# A Helical Minibinder for a Micrococcales ThiamineS Protein

Target, a ThiamineS protein from Micrococcales or possibly one domain of it: MAELHTRTAPGGTAGVDGRDRAPRTVTVRYFAAAEEVTGRSEEELVVAGGTIRDLRAALLARYGDAMGAVVRTGSFLVDGVVETDDAAPLAGRVDVLPPFAGG

Starting binder, 76 residues: SREKLERLFEKMRRIGRRHGKDAADAIDSVIEGHEARGEDTPAADARLMRTFRGVGPIISPAMAREVDAEVEKYLN

Here is the predicted structure of the unmutated complex.
Amino acid sequence: MAELHTRTAPGGTAGVDGRDRAPRTVTVRYFAAAEEVTGRSEEELVVAGGTIRDLRAALLARYGDAMGAVVRTGSFLVDGVVETDDAAPLAGRVDVLPPFAGG
Amino acid sequence: SREKLERLFEKMRRIGRRHGKDAADAIDSVIEGHEARGEDTPAADARLMRTFRGVGPIISPAMAREVDAEVEKYLN
């Protein structure tokens, strides 16, 4: 688990901006192929950095290459809102929606 | 209005159930998220409609069509 306190800023360039936030606990719900990869329908994760990009990295680190394929092409709902921007902030709940196989 | 929105939620939940567990759960997640934020503004309403339209294609083209139709009825 990556632990990042608000005042901890390796590298120390800007030091006080949006990437310097305390880790947050996110309830992550998994659908379809994501549920199959993780073996669960949801879990709480502590995510450093606080953005969709950070969540993608945490999921890949936790679940490996099978999850990598899922999150690369999938979509995220953040508190029930579709977010397509990797820089978008996380919130209390995120749903991982891999694309359906089209046929 | 609130009554109109709740009718839309009922229709969306019904669409989700017709398209499987993942579809139903995704629709419920959108509704739960909107309600938890407690926002009652035109901006929040517009964001909700965009999100419904975003979920349908993730599930299937058929669901996307049903969702889009209900969103259009709600907005018109």

The target site lay across strands carrying R29, Y30, F31, S75, L77, D95 and L97. Around them were helical E35 and loops including D79 to E83, P98 and F100. All structures and binding changes described here were computed, not measured. Each round mutated the template, the best binder so far, and was compared with it.

## Round 1: V30N + I58V

Binder V30, in helix 2, and I58, in helix 3, had no assignable contacts, because the starting design could not be placed reliably on the target. Carrying V30N + I58V, the binder was predicted to attach less firmly. It still lacked a dependable pose, so no contacts explained the decline.

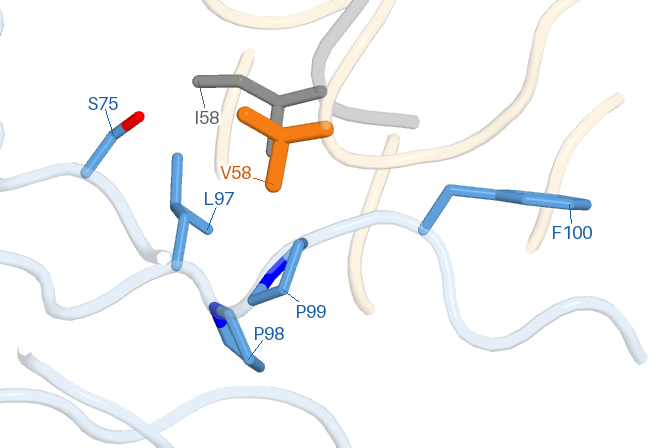
I58V near target S75, L97 and F100, with the old side chain gray, the new one orange and target residues blue. Here and below, any dashes link polar atoms that lie close in one sampled model; the text goes by what most predictions agree on, which may be fewer bonds.

## Round 2: D25R + E32D

Both binder acids sat in helix 2, with no established partners. With D25R + E32D, predicted binding went up sharply, and the variant became the template.

A defined pose emerged. R25 formed a salt bridge with target E35, packed against F31 and hydrogen-bonded to the backbones of Y30 and S41, despite the nearby positive charge of R29. D32 only grazed target R93. Arginine, with its long stem and charged, hydrogen-donating tip, was the likelier contributor, though it was not tested alone.

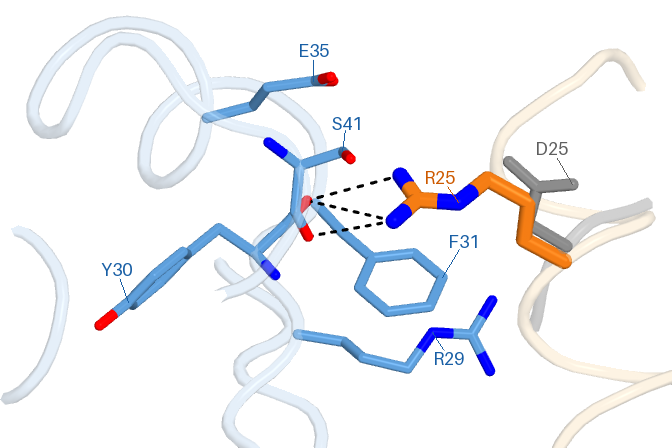
D25R with target R29, Y30, F31, E35 and S41.

## Round 3: D22I + A26E

In helix 2, binder D22 lay against target F31 and F100, close to the like-charged E35, while A26 brushed F31, L77 and L97. The D22I + A26E substitutions greatly reduced predicted affinity, and no reliable pose remained. Glutamate may have been too large and too charged for the hydrophobic surroundings of position 26.

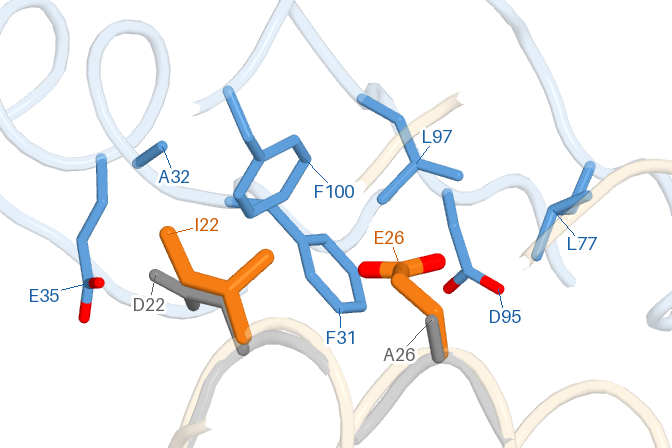
D22I + A26E laid onto the template's pose, with target F31, E35, L77, L97 and F100.

## Round 4: R25H + V55F

Binder R25 engaged target Y30, F31, E35 and S41, and V55 in helix 3 lightly touched L77 and V82. According to the model, R25H + V55F decreased binding severely, leaving the placement uncertain. Histidine is shorter than arginine and mostly neutral, so it probably could not sustain the salt bridge. Phenylalanine may also have crowded the interface.

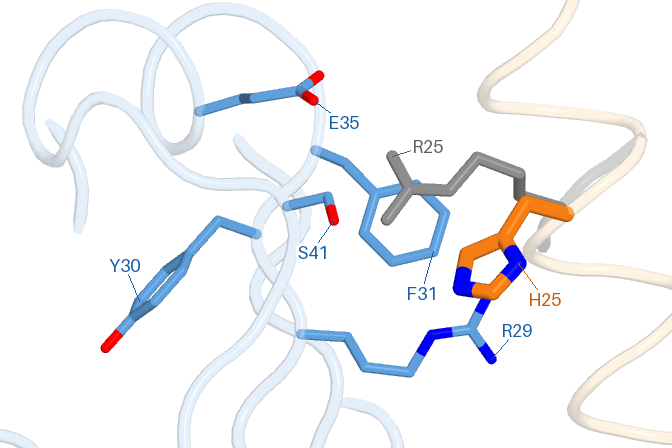
R25H laid onto the template's pose, with target Y30, F31, E35 and S41.

## Round 5: D22E + G33N

Binder D22 rested on target F31 and F100, and G33, further along helix 2, skimmed D79. After D22E + G33N, predicted affinity was much lower and the pose was unresolved. Both side chains grew, so crowding was plausible, but neither could be singled out.

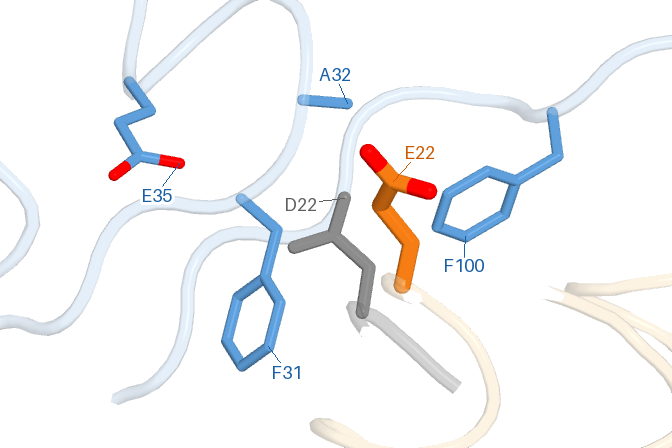
D22E with target F31, A32, E35 and F100.

## Round 6: R25F + I59V

Binder R25 spanned target F31 and E35, while I59 in helix 3 packed against F100. The prediction made R25F + I59V a heavy loss for binding, without a trustworthy pose. Phenylalanine could supply neither arginine's charge nor its hydrogen bonds, and the shorter valine may have covered F100 less well.

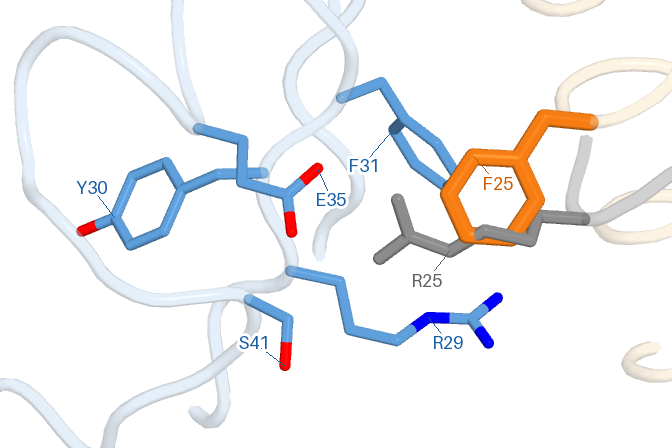
R25F with target Y30, F31, E35 and S41.

## Round 7: G33A + R53M

Binder G33 made glancing contact with target D79, and R53 in helix 3 had no consistent partner. Carrying G33A + R53M, the binder was expected to hold less firmly.

A33 grazed target D79 and G80, and M53 made no lasting contact. Binder R25 lost its hydrogen bond to target S41, but binder D22 gained packing on A32, I58 packing on V82, and R37 a salt bridge with D79. These mostly added contacts did not account for the decline.

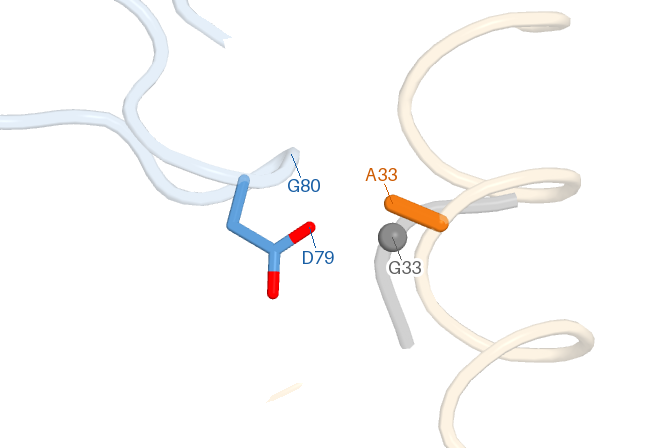
G33A with target D79 and G80.

## Round 8: D45E + T51S

In helix 3, binder D45 had no regular partner and T51 packed against target V81. With D45E + T51S, computed binding went up, and both mutations entered the template.

S51 hydrogen-bonded to the backbone of target V82, while E45 remained unengaged. Shedding threonine's methyl group may have let the hydroxyl approach that backbone. Binder R25 again lost its bond to target S41, which therefore appeared dispensable.

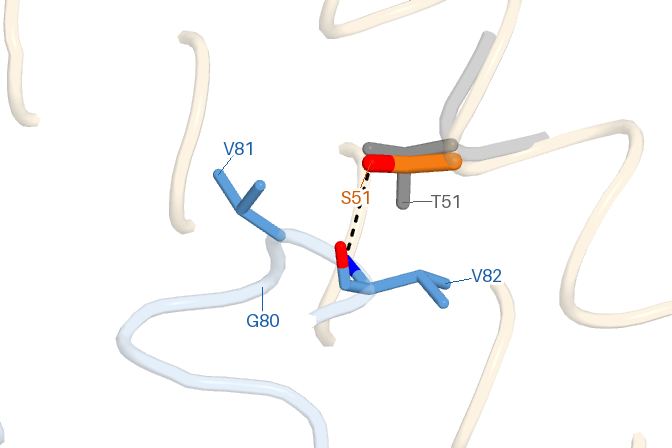
T51S with target G80, V81 and V82.

## Round 9: R47E + P57K

Neither R47 nor P57, both in binder helix 3, touched the target consistently. The R47E + P57K substitutions enhanced predicted affinity and were carried forward.

E47 packed against target V81, although it lay near the like-charged E83. K57 found no steady partner. The added packing may have helped, as may replacing a proline, which cannot donate a helical backbone hydrogen bond.

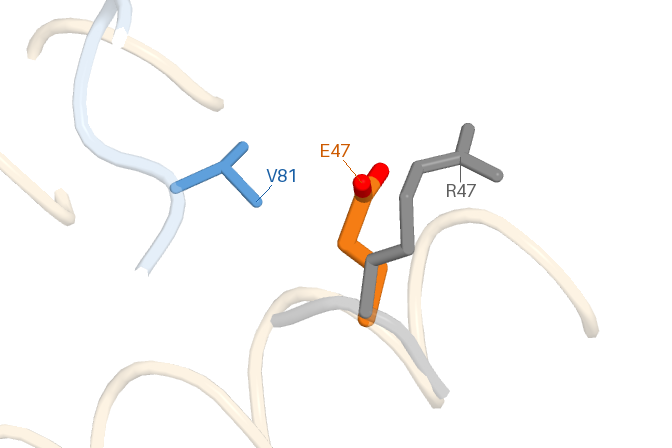
R47E with target V81.

## Round 10: R25K + I58L

Binder R25 bound target Y30, F31 and E35, and I58 sat against S75, L97 and F100. According to the model, R25K + I58L decreased binding steeply.

K25 kept only the packing on target F31, and L58 retained S75 and L97 but lost F100. Positive charge alone evidently did not reproduce arginine's interactions, and leucine's different branching seemed to fit less well.

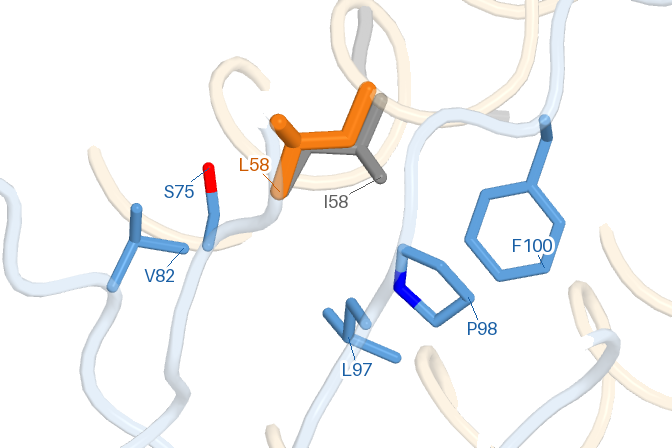
I58L with target S75, L97 and F100.

## Round 11: R25L + V30Q

Binder R25 held its contacts around target F31, while V30 lightly met L77 and G80. After R25L + V30Q, computed affinity was far lower, with no dependable pose. Leucine offered no polar tip for target Y30 or E35, and glutamine may have brought an ill-suited amide beside L77.

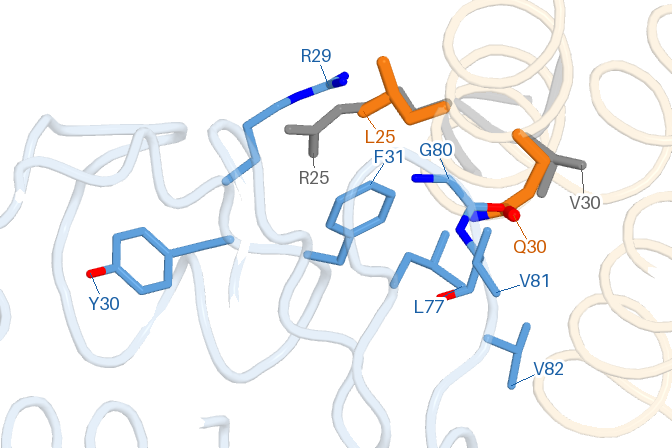
R25L + V30Q laid onto the template's pose, with target Y30, F31, L77 and G80.

## Round 12: R37Q + I58H

Binder R37, in helix 2, hydrogen-bonded to the backbone of target D79, and I58 covered S75, L97 and F100. R37Q + I58H counted as a major loss in predicted binding.

Q37 had no stable contact. H58 kept isoleucine's partners, added target G74, and hydrogen-bonded to S75 and the backbones of L97 and P98. Binder V30 also packed against target L77. The gains may have been outweighed by losing the D79 bond or by burying a polar ring.

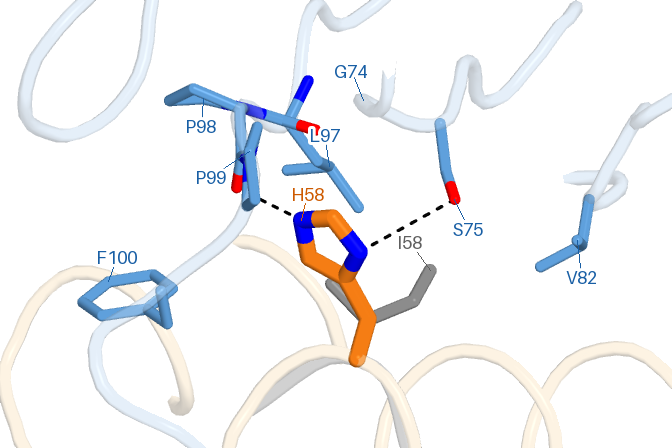
I58H with target G74, S75, L97, P98 and F100.

## Round 13: R25E + S51A

Binder R25 paired with target E35 and lay near R29, while S51 bonded to the V82 backbone. Carrying R25E + S51A, the binder was predicted to attach much less firmly.

E25 formed a salt bridge with target R29 and still packed on F31, but lost Y30 and E35. A51, lacking a hydroxyl, merely brushed target G80 and V82. The new ion pair apparently could not repay those losses.

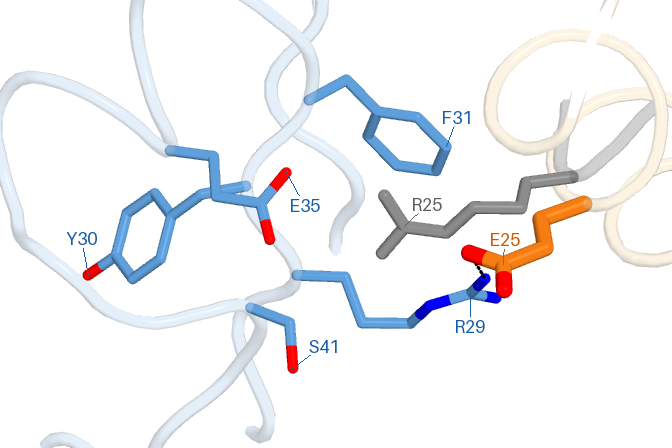
R25E with target R29, Y30, F31 and E35.

## Round 14: S51N + G54W

In helix 3, binder S51 hydrogen-bonded to target V82, which G54 only skimmed. With S51N + G54W, modelled binding went down.

N51 preserved the backbone bond, and W54 packed against target S75, L77 and V82. However, binder D22 lost its packing on target A32, and V55 its packing on L77. Binder R25 regained target S41 but gave up its E35 salt bridge, which binder K21 now made. The bulky indole may have nudged the helices out of position.

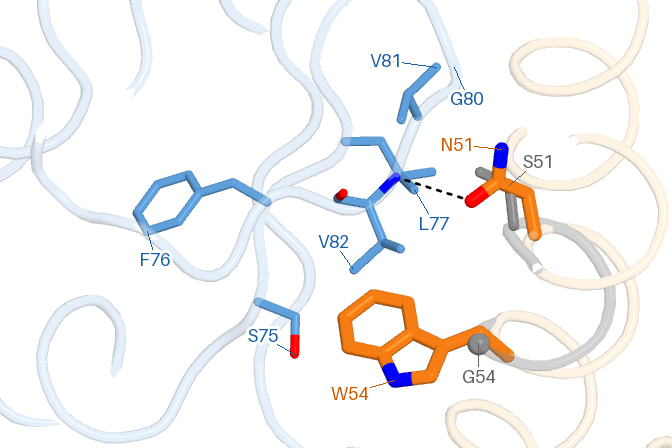
S51N + G54W with target S75, L77, V81 and V82.

## Round 15: S29K + R37K

In helix 2, binder S29 hydrogen-bonded to target D95, and R37 to the D79 backbone. The S29K + R37K substitutions strongly reduced predicted affinity.

The binder adopted a different pose. K29 packed on target R29 and F31, bonded to S41 and the Y30 backbone, and paired with E35, much as binder R25 once had. K37 formed a salt bridge with target E42, near the like-charged R93. Losing the original hydrogen bonds may have let helix 2 slip into a poorer arrangement.

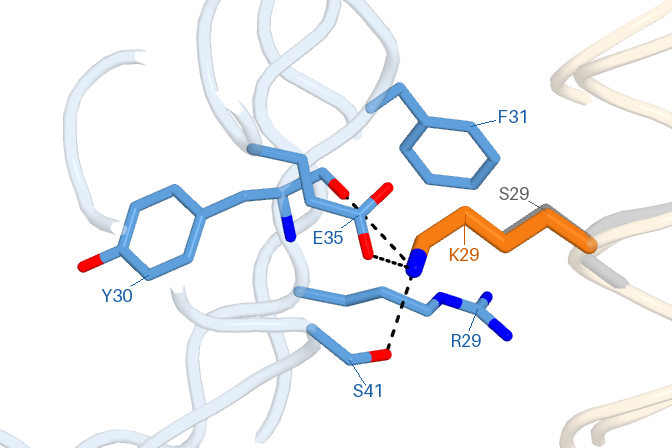
S29K with target R29, Y30, F31, E35 and S41, the old binder laid onto the new pose.

## Round 16: V30Y + E47T

Binder V30 grazed target L77 and G80, and E47 lay against V81. According to the model, V30Y + E47T decreased binding markedly and left no credible pose. Tyrosine may have been too large for its space, and threonine too short to reach target V81.

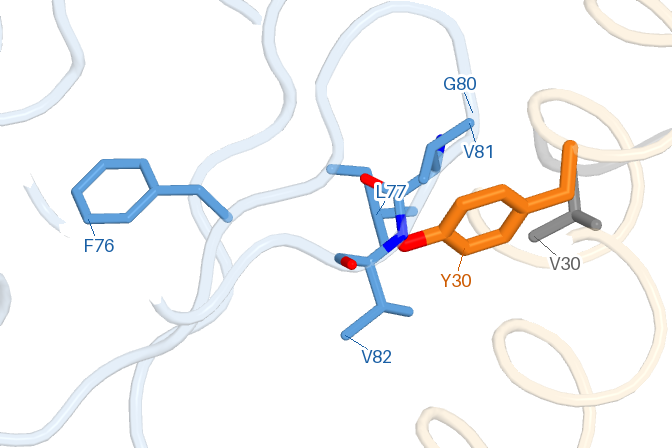
V30Y laid onto the template's pose, with target L77, G80, V81 and V82.

## What the target asks of a binder

The best design came from round 9 and carried D25R + E32D + D45E + R47E + T51S + P57K. Its interface was modelled with confidence, and its predicted binding far exceeded that of the start.

Final binder: SREKLERLFEKMRRIGRRHGKDAARAIDSVIDGHEARGEDTPAAEAELMRSFRGVGKIISPAMAREVDAEVEKYLN

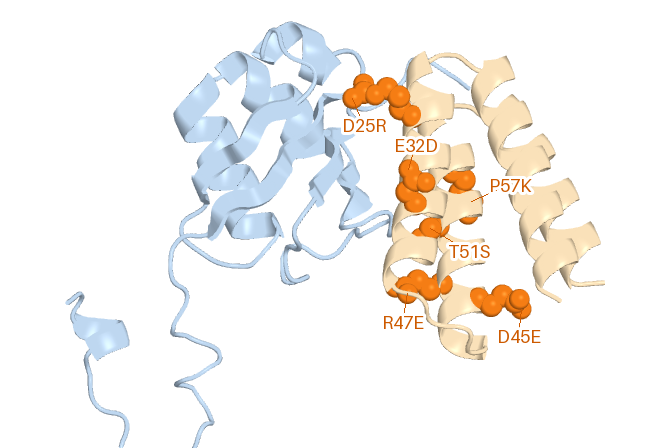
The final complex, with the target pale blue, the binder pale orange and side chains differing from the start as orange spheres.

On binder helix 2, the predictions favored arginine at 25, which joined target E35, F31 and the Y30 backbone. Every replacement fared far worse, though each came with another mutation. They also favored short D22 against target F31, A32 and F100, serine at 29 for D95, and arginine at 37 for the D79 backbone.

On helix 3, they favored glutamate at 47 against target V81 and a small hydrogen-bond donor, serine, at 51 for the V82 backbone. Branched hydrophobic residues completed that face: V55 on target L77, I58 on S75, L97 and F100, and I59 on F100. Binder P61 in helix 4 rested on target G102 and G103.

The predictions argued against larger side chains at the lightly touching binder positions 26, 30, 33, 54 and 55, and against lysine as a stand-in for interface arginines, although the paired mutations left individual blame uncertain. New contacts were no guarantee of better predicted binding, particularly when they came at the expense of established ones.